# Reshaping a nanobody interface on a glutamine amidotransferase-like protein

An aspartate, set in a helix beside an oppositely charged arginine, was the most distinctive residue of the site studied here. It belonged to the target, glutamine amidotransferase-like class 1 domain-containing protein 1 from Eucarida, and the binder was a 125-residue nanobody. Every structure and binding effect described here was inferred by computation, not observed.

Target sequence: MAKQSCLIVLSASSLGVSAPSFLQCYKLTQSAFNIEIATPEAAAAVFIDKDDQSTRWLNDIAAKKLLEPHSLSDIQGSQYSCVVIPHSPGASEDLATCEALGNILSQCLAEKKPVCAIGLGVCALLSAVKGNPQQWVFRDIALTGSSLAEVTATSYFASLPLIPGDAILDRAGIFSTGAPTSIHIVVNAGVVTGQNPQSTLSAVQNMILLANQRQSKSK

Starting nanobody: QVQLVESGGGSVQAGGSLRLSCAASGSISKLYGMGWFRQAPGKEREGVAALIVKIGLTYYANSVKGRFTVSLDNAKNTVYLQMNSLKPEDTALYYCAAASKPIRYGILPEDFDYWGQGTQVTVSA

This is the structural model for those sequences.
């Protein structure tokens, strides 16, 4: 039986992608899925928050040509069993307004395929509109993401075009957070969100469980 | 090469309502954002409301949140500012603005590269 594919979506914005969050998402999913990476227009991701472990890992997968992204405009959600969006401040800029990503996410939700997003990566879910907030496909789904307290504590807060809680509540969505840095995930209607990088493990493990349950029930 | 023309300004008593319109030349679907700014005499221009065109997300200054609504009609290439429960402090020259690149949280004038001529709103006590 061929291994199913997991799409990891990365921002290409200079605001960046959390290297530790991406590393965790990749390592947790690679044993169960074939990993494919995509960005807007296949532009290279910019990684932030790098430590020694994530730096060595990024160099290793780049040398193996596993970090080369597909363009989001060249792929369709039907190709994947799940989508994962690591913590990334950049997602608030380029993924939140990426029509191609919105189409992929809308298709995944319609096909009941798990979608997982972490921290500021949750901003990417905002893309799934038809040019009207009333048509936002995640409107009735409970979500979490970076809290205002966590965002205002960052060095990049002044550069962010949007705040996930404000954006979700503005379109009458459902948003919750726990205390800053606490592990907090929300699982609702096949969508798994994590508040912060500390929540990545729990969020991705729950997504994998949902994907496995779906695969078991497809026959 | 976007041109913006505001209309709908005028005088109203406190507690009243006005709707400002901003007609844009060309397709506004190619813009990142559109917004409204205001400038009272002797004060700096300040952001009032903005939206991200592609996803319809709206931002508001704290002083107008709950009272003002920004909206977009793609068919008419027109952005609106519905102003309810007006106060004398809302008296200002109101400008429509558009951005071709991402705008930051906080509705900052330096993020906008196209501007209208302004329309006067006067709110009497």
């Amino acid at each position: 039986m061929a291994k199913q594919s997991c799409l990891i979506v990365l921002s290409a914005s200079s605001l960046g992608v959390s290297a530790p969050s991406f590393l965790q998402c990749y390592k947790l999913t690679q044993s169960a899925f074939n990993i494919e990476i995509a960005t807007p227009e296949a532009a290279a991701a910019v990684f932030i928050d790098k430590d020694d472990q994530s730096t060595r890992w990024l160099n290793d997968i780049a040398a193996k040509k596993l970090l080369e992204p597909h363009s989001l405009s060249d792929i369709q959600g039907s190709q994947y069993s799940c989508v994962v969006i690591p913590h990334s401040p950049g997602a608030s800029e380029d993924l939140a307004t990426c029509e191609a990503l919105g189409n992929i996410l809308s298709q995944c939700l319609a096909e009941k395929k798990p979608v997982c997003a972490i921290g500021l990566g949750v901003c990417a879910l905002l893309s799934a509109v038809k040019g009207n907030p009333q048509q936002w496909v995640f409107r009735d789904i409970a979500l979490t993401g970076s809290s205002l307290a966590e965002v205002t504590a960052t060095s990049y807060f002044a550069s962010l075009p949007l705040i996930p809680g404000d954006a979700i509540l503005d379109r009458a969505g459902i948003f919750s957070t726990g205390a800053p840095t606490s592990i907090h995930i929300v699982v609702n209607a096949g969508v798994v969100t994590g508040q912060n990088p500390q929540s990545t493990l729990s969020a991705v493990q729950n997504m994998i469980l949902l994907a496995n349950q779906r695969q078991s029930k497809s026959k | 090469q976007v041109q913006l023309v505001e209309s709908g300004g005028g005088s109203v008593q406190a507690g009243g309502s006005l709707r400002l319109s901003c007609a844009a030349s060309g397709s506004i679907s190619k813009l990142y954002g559109m917004g409204w700014f205001r400038q009272a005499p002797g004060k700096e221009r300040e952001g009032v409301a903005a939206l991200i065109v592609k996803i319809g997300l709206t931002y508001y200054a704290n002083s107008v949140k709950g009272r003002f609504t920004v909206s977009l009609d793609n068919a008419k290439n027109t952005v609106y500012l519905q102003m309810n429960s007006l106060k004398p402090e809302d008296t200002a020259l109101y400008y429509c603005a558009a951005a071709s690149k991402p705008i930051r949280y906080g509705i900052l004038p330096e993020d906008f590269d196209y501007w209208g001529q302004g329309t006067q709103v006067t709110v009497s006590a």

Residues are numbered sequentially along each chain, without an antibody numbering scheme. Each variant was built from, and compared with, the best design so far, called the incumbent.

At the start, the binder's CDR2 loop placed Ile55 against target Ala96, Thr97 and Leu126, Leu57 against target Leu162 and Ala167, and Thr58 beside the aspartate, Asp170. Its CDR3 loop lay along the target stretch from Ser159 to Asp166 and also touched target Glu93.

## 1. p.Thr58His

The p.Thr58His change in CDR2 seemed to help predicted binding greatly. Threonine had hydrogen-bonded to target Asp170. Histidine kept that interaction, added a backbone hydrogen bond and packed against the same residue. Its ring probably suited the aspartate by offering both a donor and a broad surface. This variant became the incumbent.

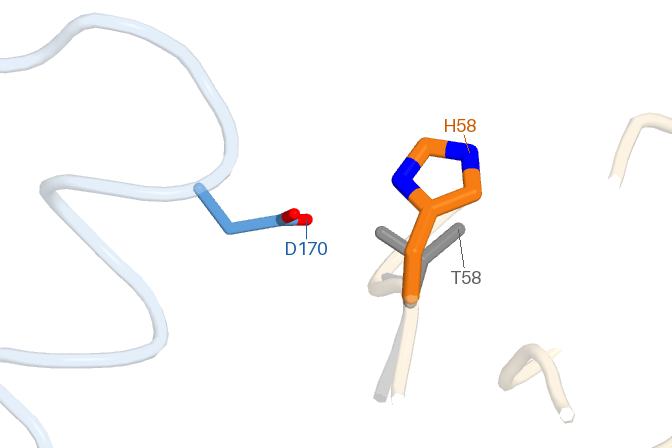
Binder p.Thr58His beside target Asp170, with the old side chain gray, the new one orange and target residues blue. Here and below, any dashes link polar atoms that lie close in one sampled model; the description keeps to bonds found in a majority of the models.

## 2. p.Ile55Val and p.Tyr105Ala

With p.Ile55Val in CDR2 and p.Tyr105Ala in CDR3, predicted binding came out far weaker than for the incumbent. Binder Ile55 had packed against target Thr97 and Leu126, while binder Tyr105 had rested on target Ile163 and hydrogen-bonded to Leu160 and Asp166. The variant could not be placed reliably. Both changes removed nonpolar surface, but their effects could not be separated.

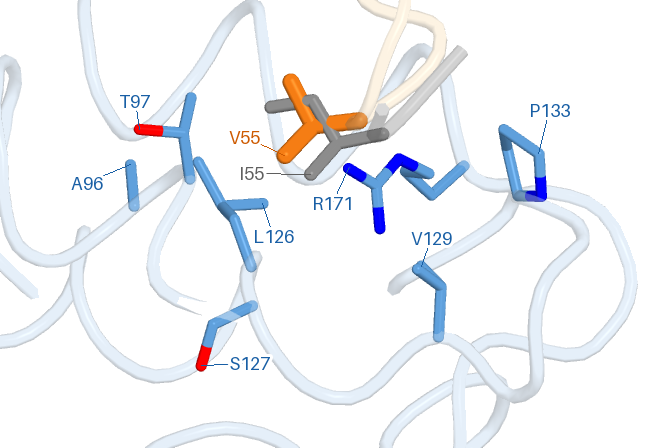
Binder p.Ile55Val near target Ala96, Thr97, Leu126 and Arg171.

## 3. p.Ile52Leu, p.Ile55Tyr and p.Ile103Phe

The predicted effect of p.Ile52Leu and p.Ile55Tyr in CDR2, with p.Ile103Phe in CDR3, was sharply reduced target engagement. Binder Ile52 had only grazed target Thr97 and Leu162, and binder Ile103 target Pro161, whereas Ile55 had been firmly seated. No dependable complex emerged. A tyrosine ring may have crowded that seat, although the other changes could also have contributed.

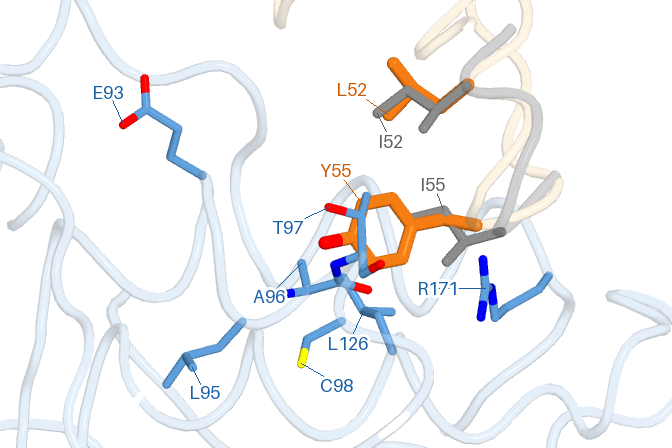
Binder p.Ile55Tyr and p.Ile52Leu, laid onto the incumbent's pose, near target Ala96, Thr97 and Leu126.

## 4. p.Lys54Leu

Incorporating p.Lys54Leu in CDR2 was predicted to reduce affinity severely. Lysine had made only glancing contact with target Thr97 and Val129, yet the leucine variant had no well-defined binding position. Those contacts hardly explained the loss. The position may have needed a long, positively charged side chain.

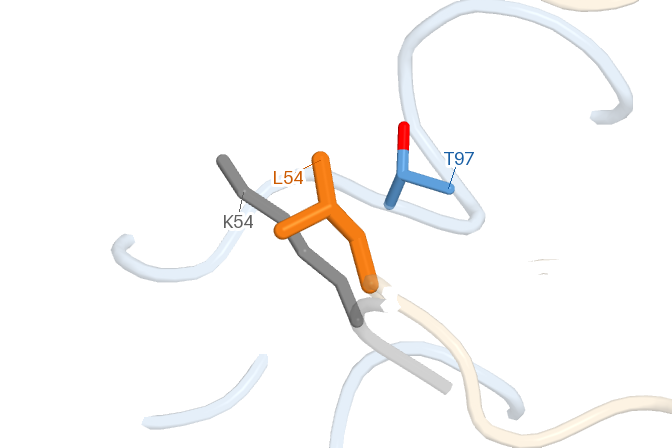
Binder p.Lys54Leu, laid onto the incumbent's pose, beside target Thr97.

## 5. p.Tyr32Ile and p.Tyr59Arg

Computed affinity following p.Tyr32Ile in CDR1 and p.Tyr59Arg in CDR2 fell far below the incumbent's. Binder Tyr32 had brushed target Glu93, Thr97 and Pro161, and binder Tyr59 had hydrogen-bonded to the Pro161 backbone. With both rings gone and a charge added, the modelled arrangement became uncertain. Neither change could be blamed individually.

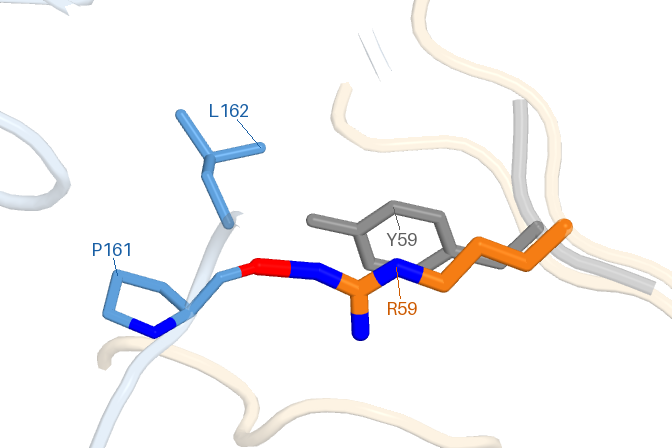
Binder p.Tyr59Arg near target Pro161 and Leu162.

## 6. p.Tyr59Thr, p.Pro102Arg, p.Ile103Ala and p.Tyr105Asp

For the variant combining p.Tyr59Thr in CDR2 with p.Pro102Arg, p.Ile103Ala and p.Tyr105Asp in CDR3, the result was a large loss of predicted binding. The replaced residues had met target Glu93, Leu160, Pro161, Ile163 and Asp166, and no convincing complex formed without them. Aspartate at binder position 105 may have been repelled by target Asp166, and losing the proline may have loosened CDR3, but neither idea was tested separately.

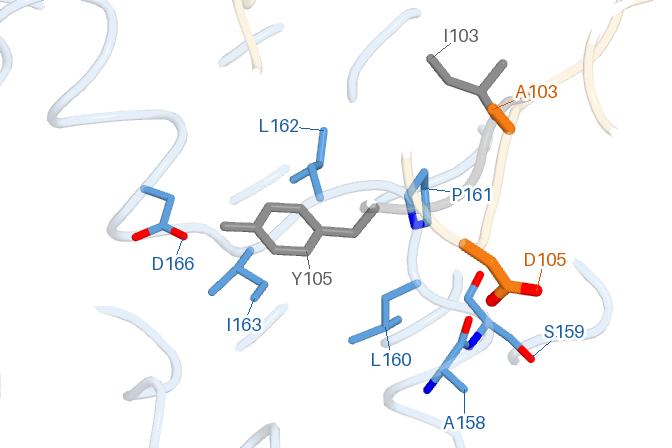
Binder p.Tyr105Asp and p.Ile103Ala, laid onto the incumbent's pose, near target Pro161, Ile163 and Asp166.

## 7. p.Ile55Trp and p.Leu57Ile

The paired CDR2 changes p.Ile55Trp and p.Leu57Ile seemed to hurt predicted binding badly. Binder Ile55 had sat against target Thr97 and Leu126, and binder Leu57 against target Leu162, Ala167 and Asp170. The variant's placement was unreliable. Tryptophan was the likelier cause, since it added considerable bulk while isoleucine merely moved a branch.

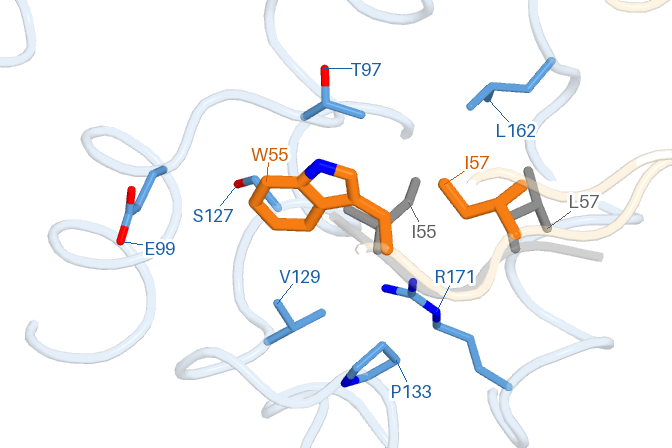
Binder p.Ile55Trp and p.Leu57Ile near target Thr97, Val129, Leu162 and Arg171.

## 8. p.Tyr32Val

With p.Tyr32Val alone in CDR1, modelled binding came out much weaker than for the incumbent. Tyrosine had touched target Glu93, Thr97 and Pro161 only lightly, but the valine variant found no clear position on the target. The ring may have braced the neighbouring binder loops, a role that a small branched residue could not fill. That would also fit variant 5.

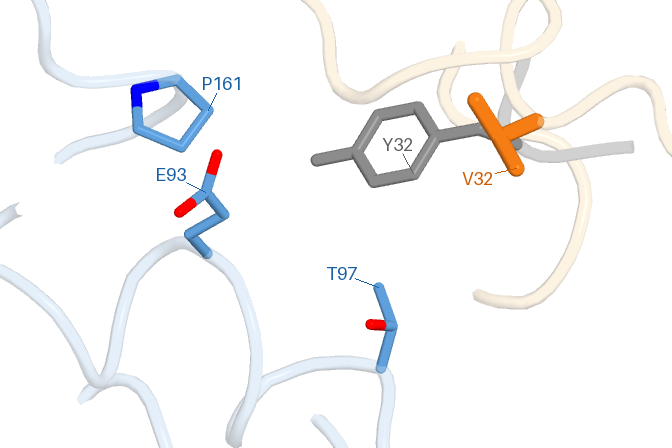
Binder p.Tyr32Val near target Glu93, Thr97 and Pro161.

## 9. p.His58Tyr

The computed effect of p.His58Tyr in CDR2 was a steep drop in target engagement. Histidine had packed against target Asp170 and hydrogen-bonded to it, whereas tyrosine scarcely touched it. An aromatic ring was evidently not enough. Histidine probably held its donor at a more suitable distance than the longer tyrosine could.

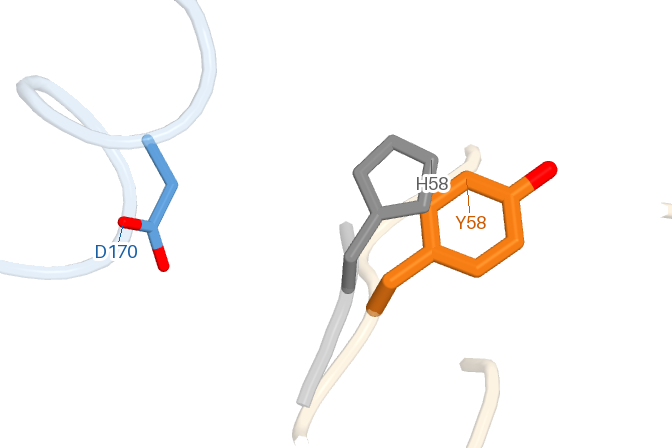
Binder p.His58Tyr beside target Asp170.

## 10. p.Lys54Arg and p.Leu57Ile

Incorporating p.Lys54Arg and p.Leu57Ile in CDR2 was predicted to boost affinity. Where lysine had just skimmed the surface, binder Arg54 hydrogen-bonded to the backbones of target Thr97 and Ser127 and packed against Thr97 and Glu99. Its guanidinium group was well suited to backbone carbonyls near an acidic residue.

Binder Ile57 stayed on target Leu162 and Ala167, exchanging Asp170 for Arg171, and binder Ile52 and Tyr59 also settled against Leu162. The contacts pointed toward arginine, though the gain belonged to the pair. Both changes were carried forward.

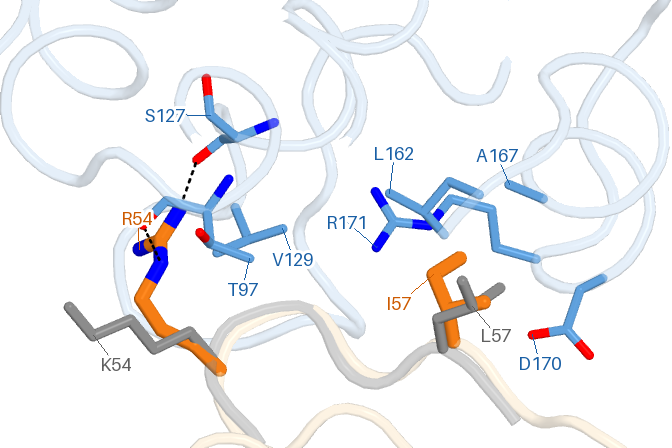
Binder p.Leu57Ile and p.Lys54Arg near target Thr97, Ser127, Leu162 and Ala167.

## 11. p.Tyr59Asn, p.Ser100Thr and p.Gly106Arg

Modelled affinity following p.Tyr59Asn in CDR2, with p.Ser100Thr and p.Gly106Arg in CDR3, increased over the incumbent's. The contacts did not explain why. Binder Asn59 gave up the tyrosine's hydrogen bond to target Pro161 and its packing on Leu162, and binder Ile55 lost touch with target Val129. Binder positions 100 and 106 made no lasting target contact before or after. All three changes entered the incumbent.

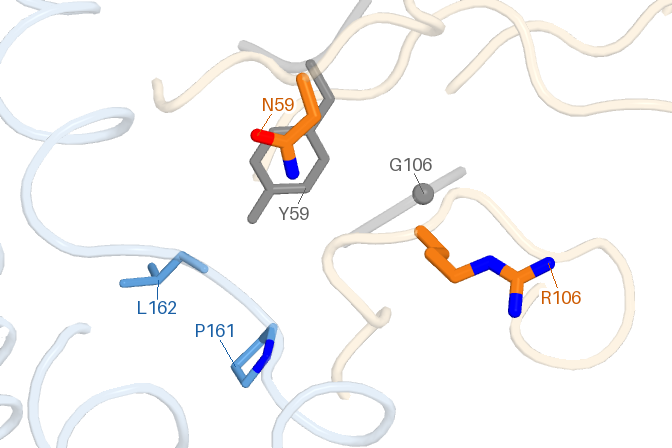
Binder p.Tyr59Asn and p.Gly106Arg, shown with target Pro161 and Leu162.

## 12. p.Ile55Val, p.Gly56Ile and p.Tyr105Asn

For the variant with p.Ile55Val and p.Gly56Ile in CDR2 and p.Tyr105Asn in CDR3, the result was a heavy loss of predicted binding. Binder Val55 touched target Thr97 and Val129 but lost Ala96, Leu126 and the backbone hydrogen bond to Arg171. Binder Ile56, like the glycine, made only marginal contact. Binder Asn105 hydrogen-bonded to target Leu160 but no longer engaged Ile163 or Asp166.

Nearby, binder Ile57 shifted from target Ala167 to Leu126, and binder His58 lost its backbone hydrogen bond to target Asp170. This suggested a displaced CDR2, for which a new hydrogen bond from binder Asn59 to target Pro161 did not compensate.

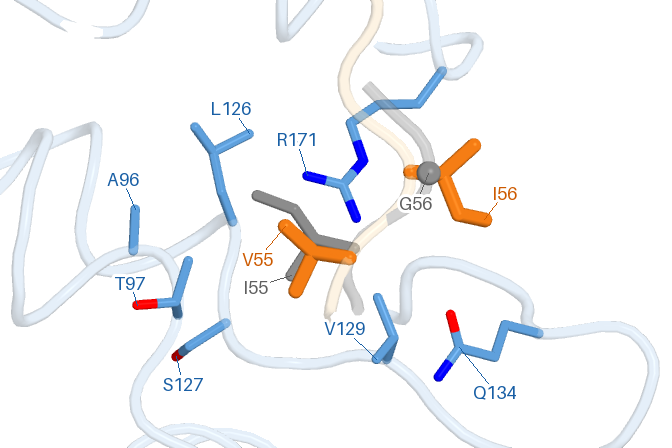
Binder p.Ile55Val and p.Gly56Ile near target Thr97, Leu126, Gln134 and Arg171.

## 13. p.Arg54Leu

The p.Arg54Leu change in CDR2 seemed to hurt predicted binding considerably. In the incumbent, arginine had hydrogen-bonded to the backbone of target Thr97 and formed a salt bridge with Glu99. Leucine could do neither and made no sustained target contact. Together with variant 4, this supported a preference for a long, basic side chain.

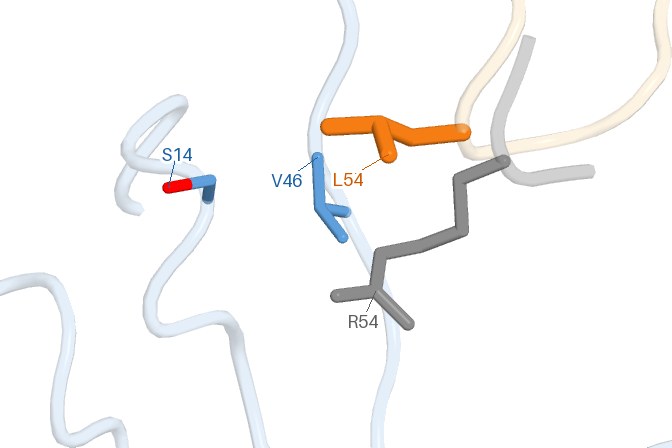
Binder p.Arg54Leu with target Ser14 and Val46, the incumbent having been laid onto the variant's pose.

## 14. p.Gly33Ala, p.Ile57Leu, p.Tyr105Phe and p.Asp113Asn

With p.Gly33Ala in CDR1, p.Ile57Leu in CDR2, and p.Tyr105Phe and p.Asp113Asn in CDR3, predicted binding came out stronger than for the incumbent. Binder Phe105 lost the tyrosine's contacts with target Asp166, but packed on Leu162 and Ile163 and made backbone hydrogen bonds with Pro161 as well as Leu160. A plain ring plausibly suited this hydrophobic loop.

The restored binder Leu57 added target Leu162 and Asp170 to its contacts with Ala167 and Arg171, while binder Ile55 released target Ala96. Binder positions 33 and 113 made no steady target contact. The credit could not be divided, and all four changes were kept.

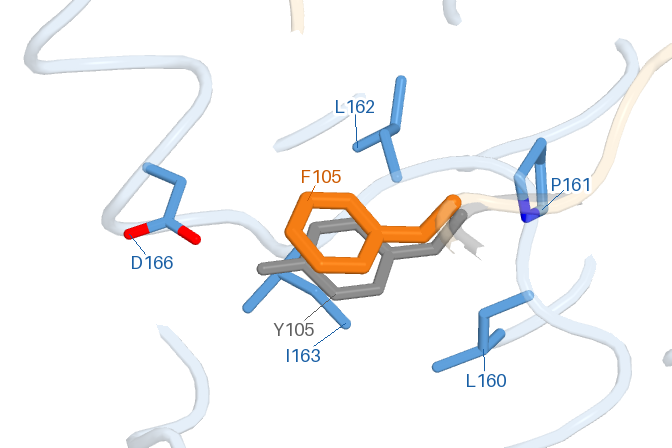
Binder p.Tyr105Phe near target Leu160, Pro161, Leu162, Ile163 and Asp166.

## 15. p.Val53Leu, p.Pro102Leu, p.Arg104Gly and p.Phe105Leu

The predicted effect of p.Val53Leu in CDR2, with p.Pro102Leu, p.Arg104Gly and p.Phe105Leu in CDR3, was greatly reduced target engagement. Binder Val53 had made a backbone hydrogen bond with target Gln134, and the CDR3 residues had covered target Glu93 and Ser159 through Ile163. No trustworthy arrangement was found. Removing proline and introducing glycine may have made CDR3 too flexible.

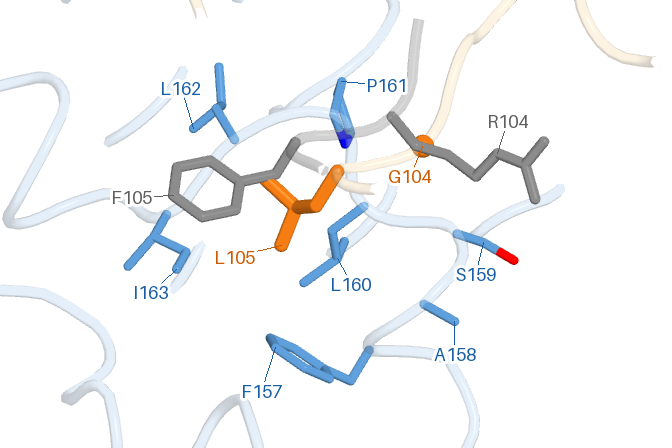
Binder p.Phe105Leu and p.Arg104Gly near target Ser159, Leu160, Pro161 and Ile163.

## 16. p.Arg54Ile, p.Arg104Gly and p.Phe105Leu

Incorporating p.Arg54Ile in CDR2, with p.Arg104Gly and p.Phe105Leu in CDR3, was predicted to reduce affinity drastically. Binder Arg54 had engaged target Thr97, Glu99, Ser127 and Gln134, while binder Arg104 and Phe105 had lain along target Ser159 through Ile163. The complex was again poorly defined. Losing Arg54 had been costly by itself, so this variant could not isolate the CDR3 changes.

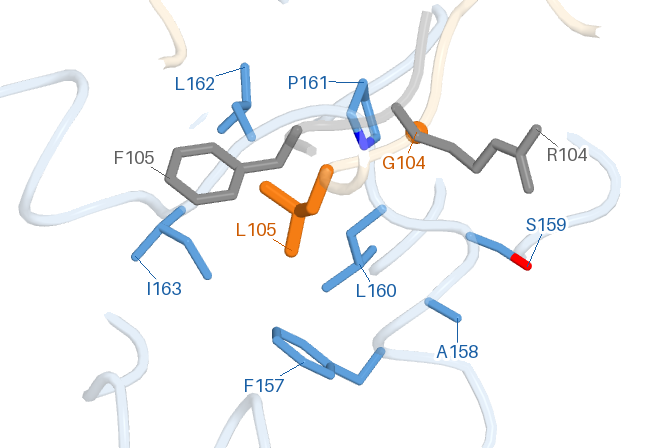
Binder p.Phe105Leu and p.Arg104Gly beside the target stretch from Phe157 to Ile163.

## What the target favored

Variant 14 was the best design overall, with a confidently modelled interface and predicted binding far better than at the start. It carried p.Gly33Ala, p.Lys54Arg, p.Thr58His, p.Tyr59Asn, p.Ser100Thr, p.Tyr105Phe, p.Gly106Arg and p.Asp113Asn.

Final nanobody: QVQLVESGGGSVQAGGSLRLSCAASGSISKLYAMGWFRQAPGKEREGVAALIVRIGLHNYANSVKGRFTVSLDNAKNTVYLQMNSLKPEDTALYYCAAATKPIRFRILPEDFNYWGQGTQVTVSA

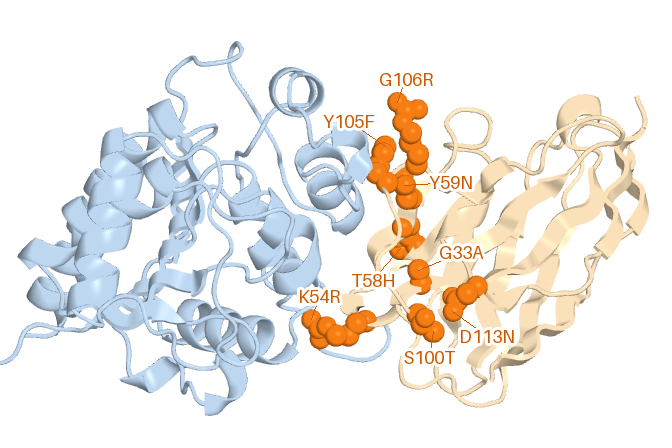
The whole final complex, with the target pale blue, the binder pale orange and side chains that differ from the start as orange spheres.

CDR2 carried much of the interface. The predictions favored histidine at binder position 58, facing target Asp170, and arginine at 54, beside target Thr97, Glu99 and Ser127. Between these polar anchors, they favored isoleucine at 55 against target Thr97, Leu126 and Val129, glycine at 56, and leucine or isoleucine at 57 against target Leu162 and Ala167.

In CDR3, they favored an aromatic ring at binder position 105, with its backbone paired to the target loop at Leu160. Binder Pro102 and Arg104 supplied packing on target Glu93 and Ser159, and Tyr32 in CDR1 rested on target Thr97.

The clearest things to avoid, each tested alone, were leucine at binder position 54, tyrosine at 58 and valine at 32. The predictions also disfavored resizing Ile55 or removing the ring at 105, although those changes were only ever made alongside others.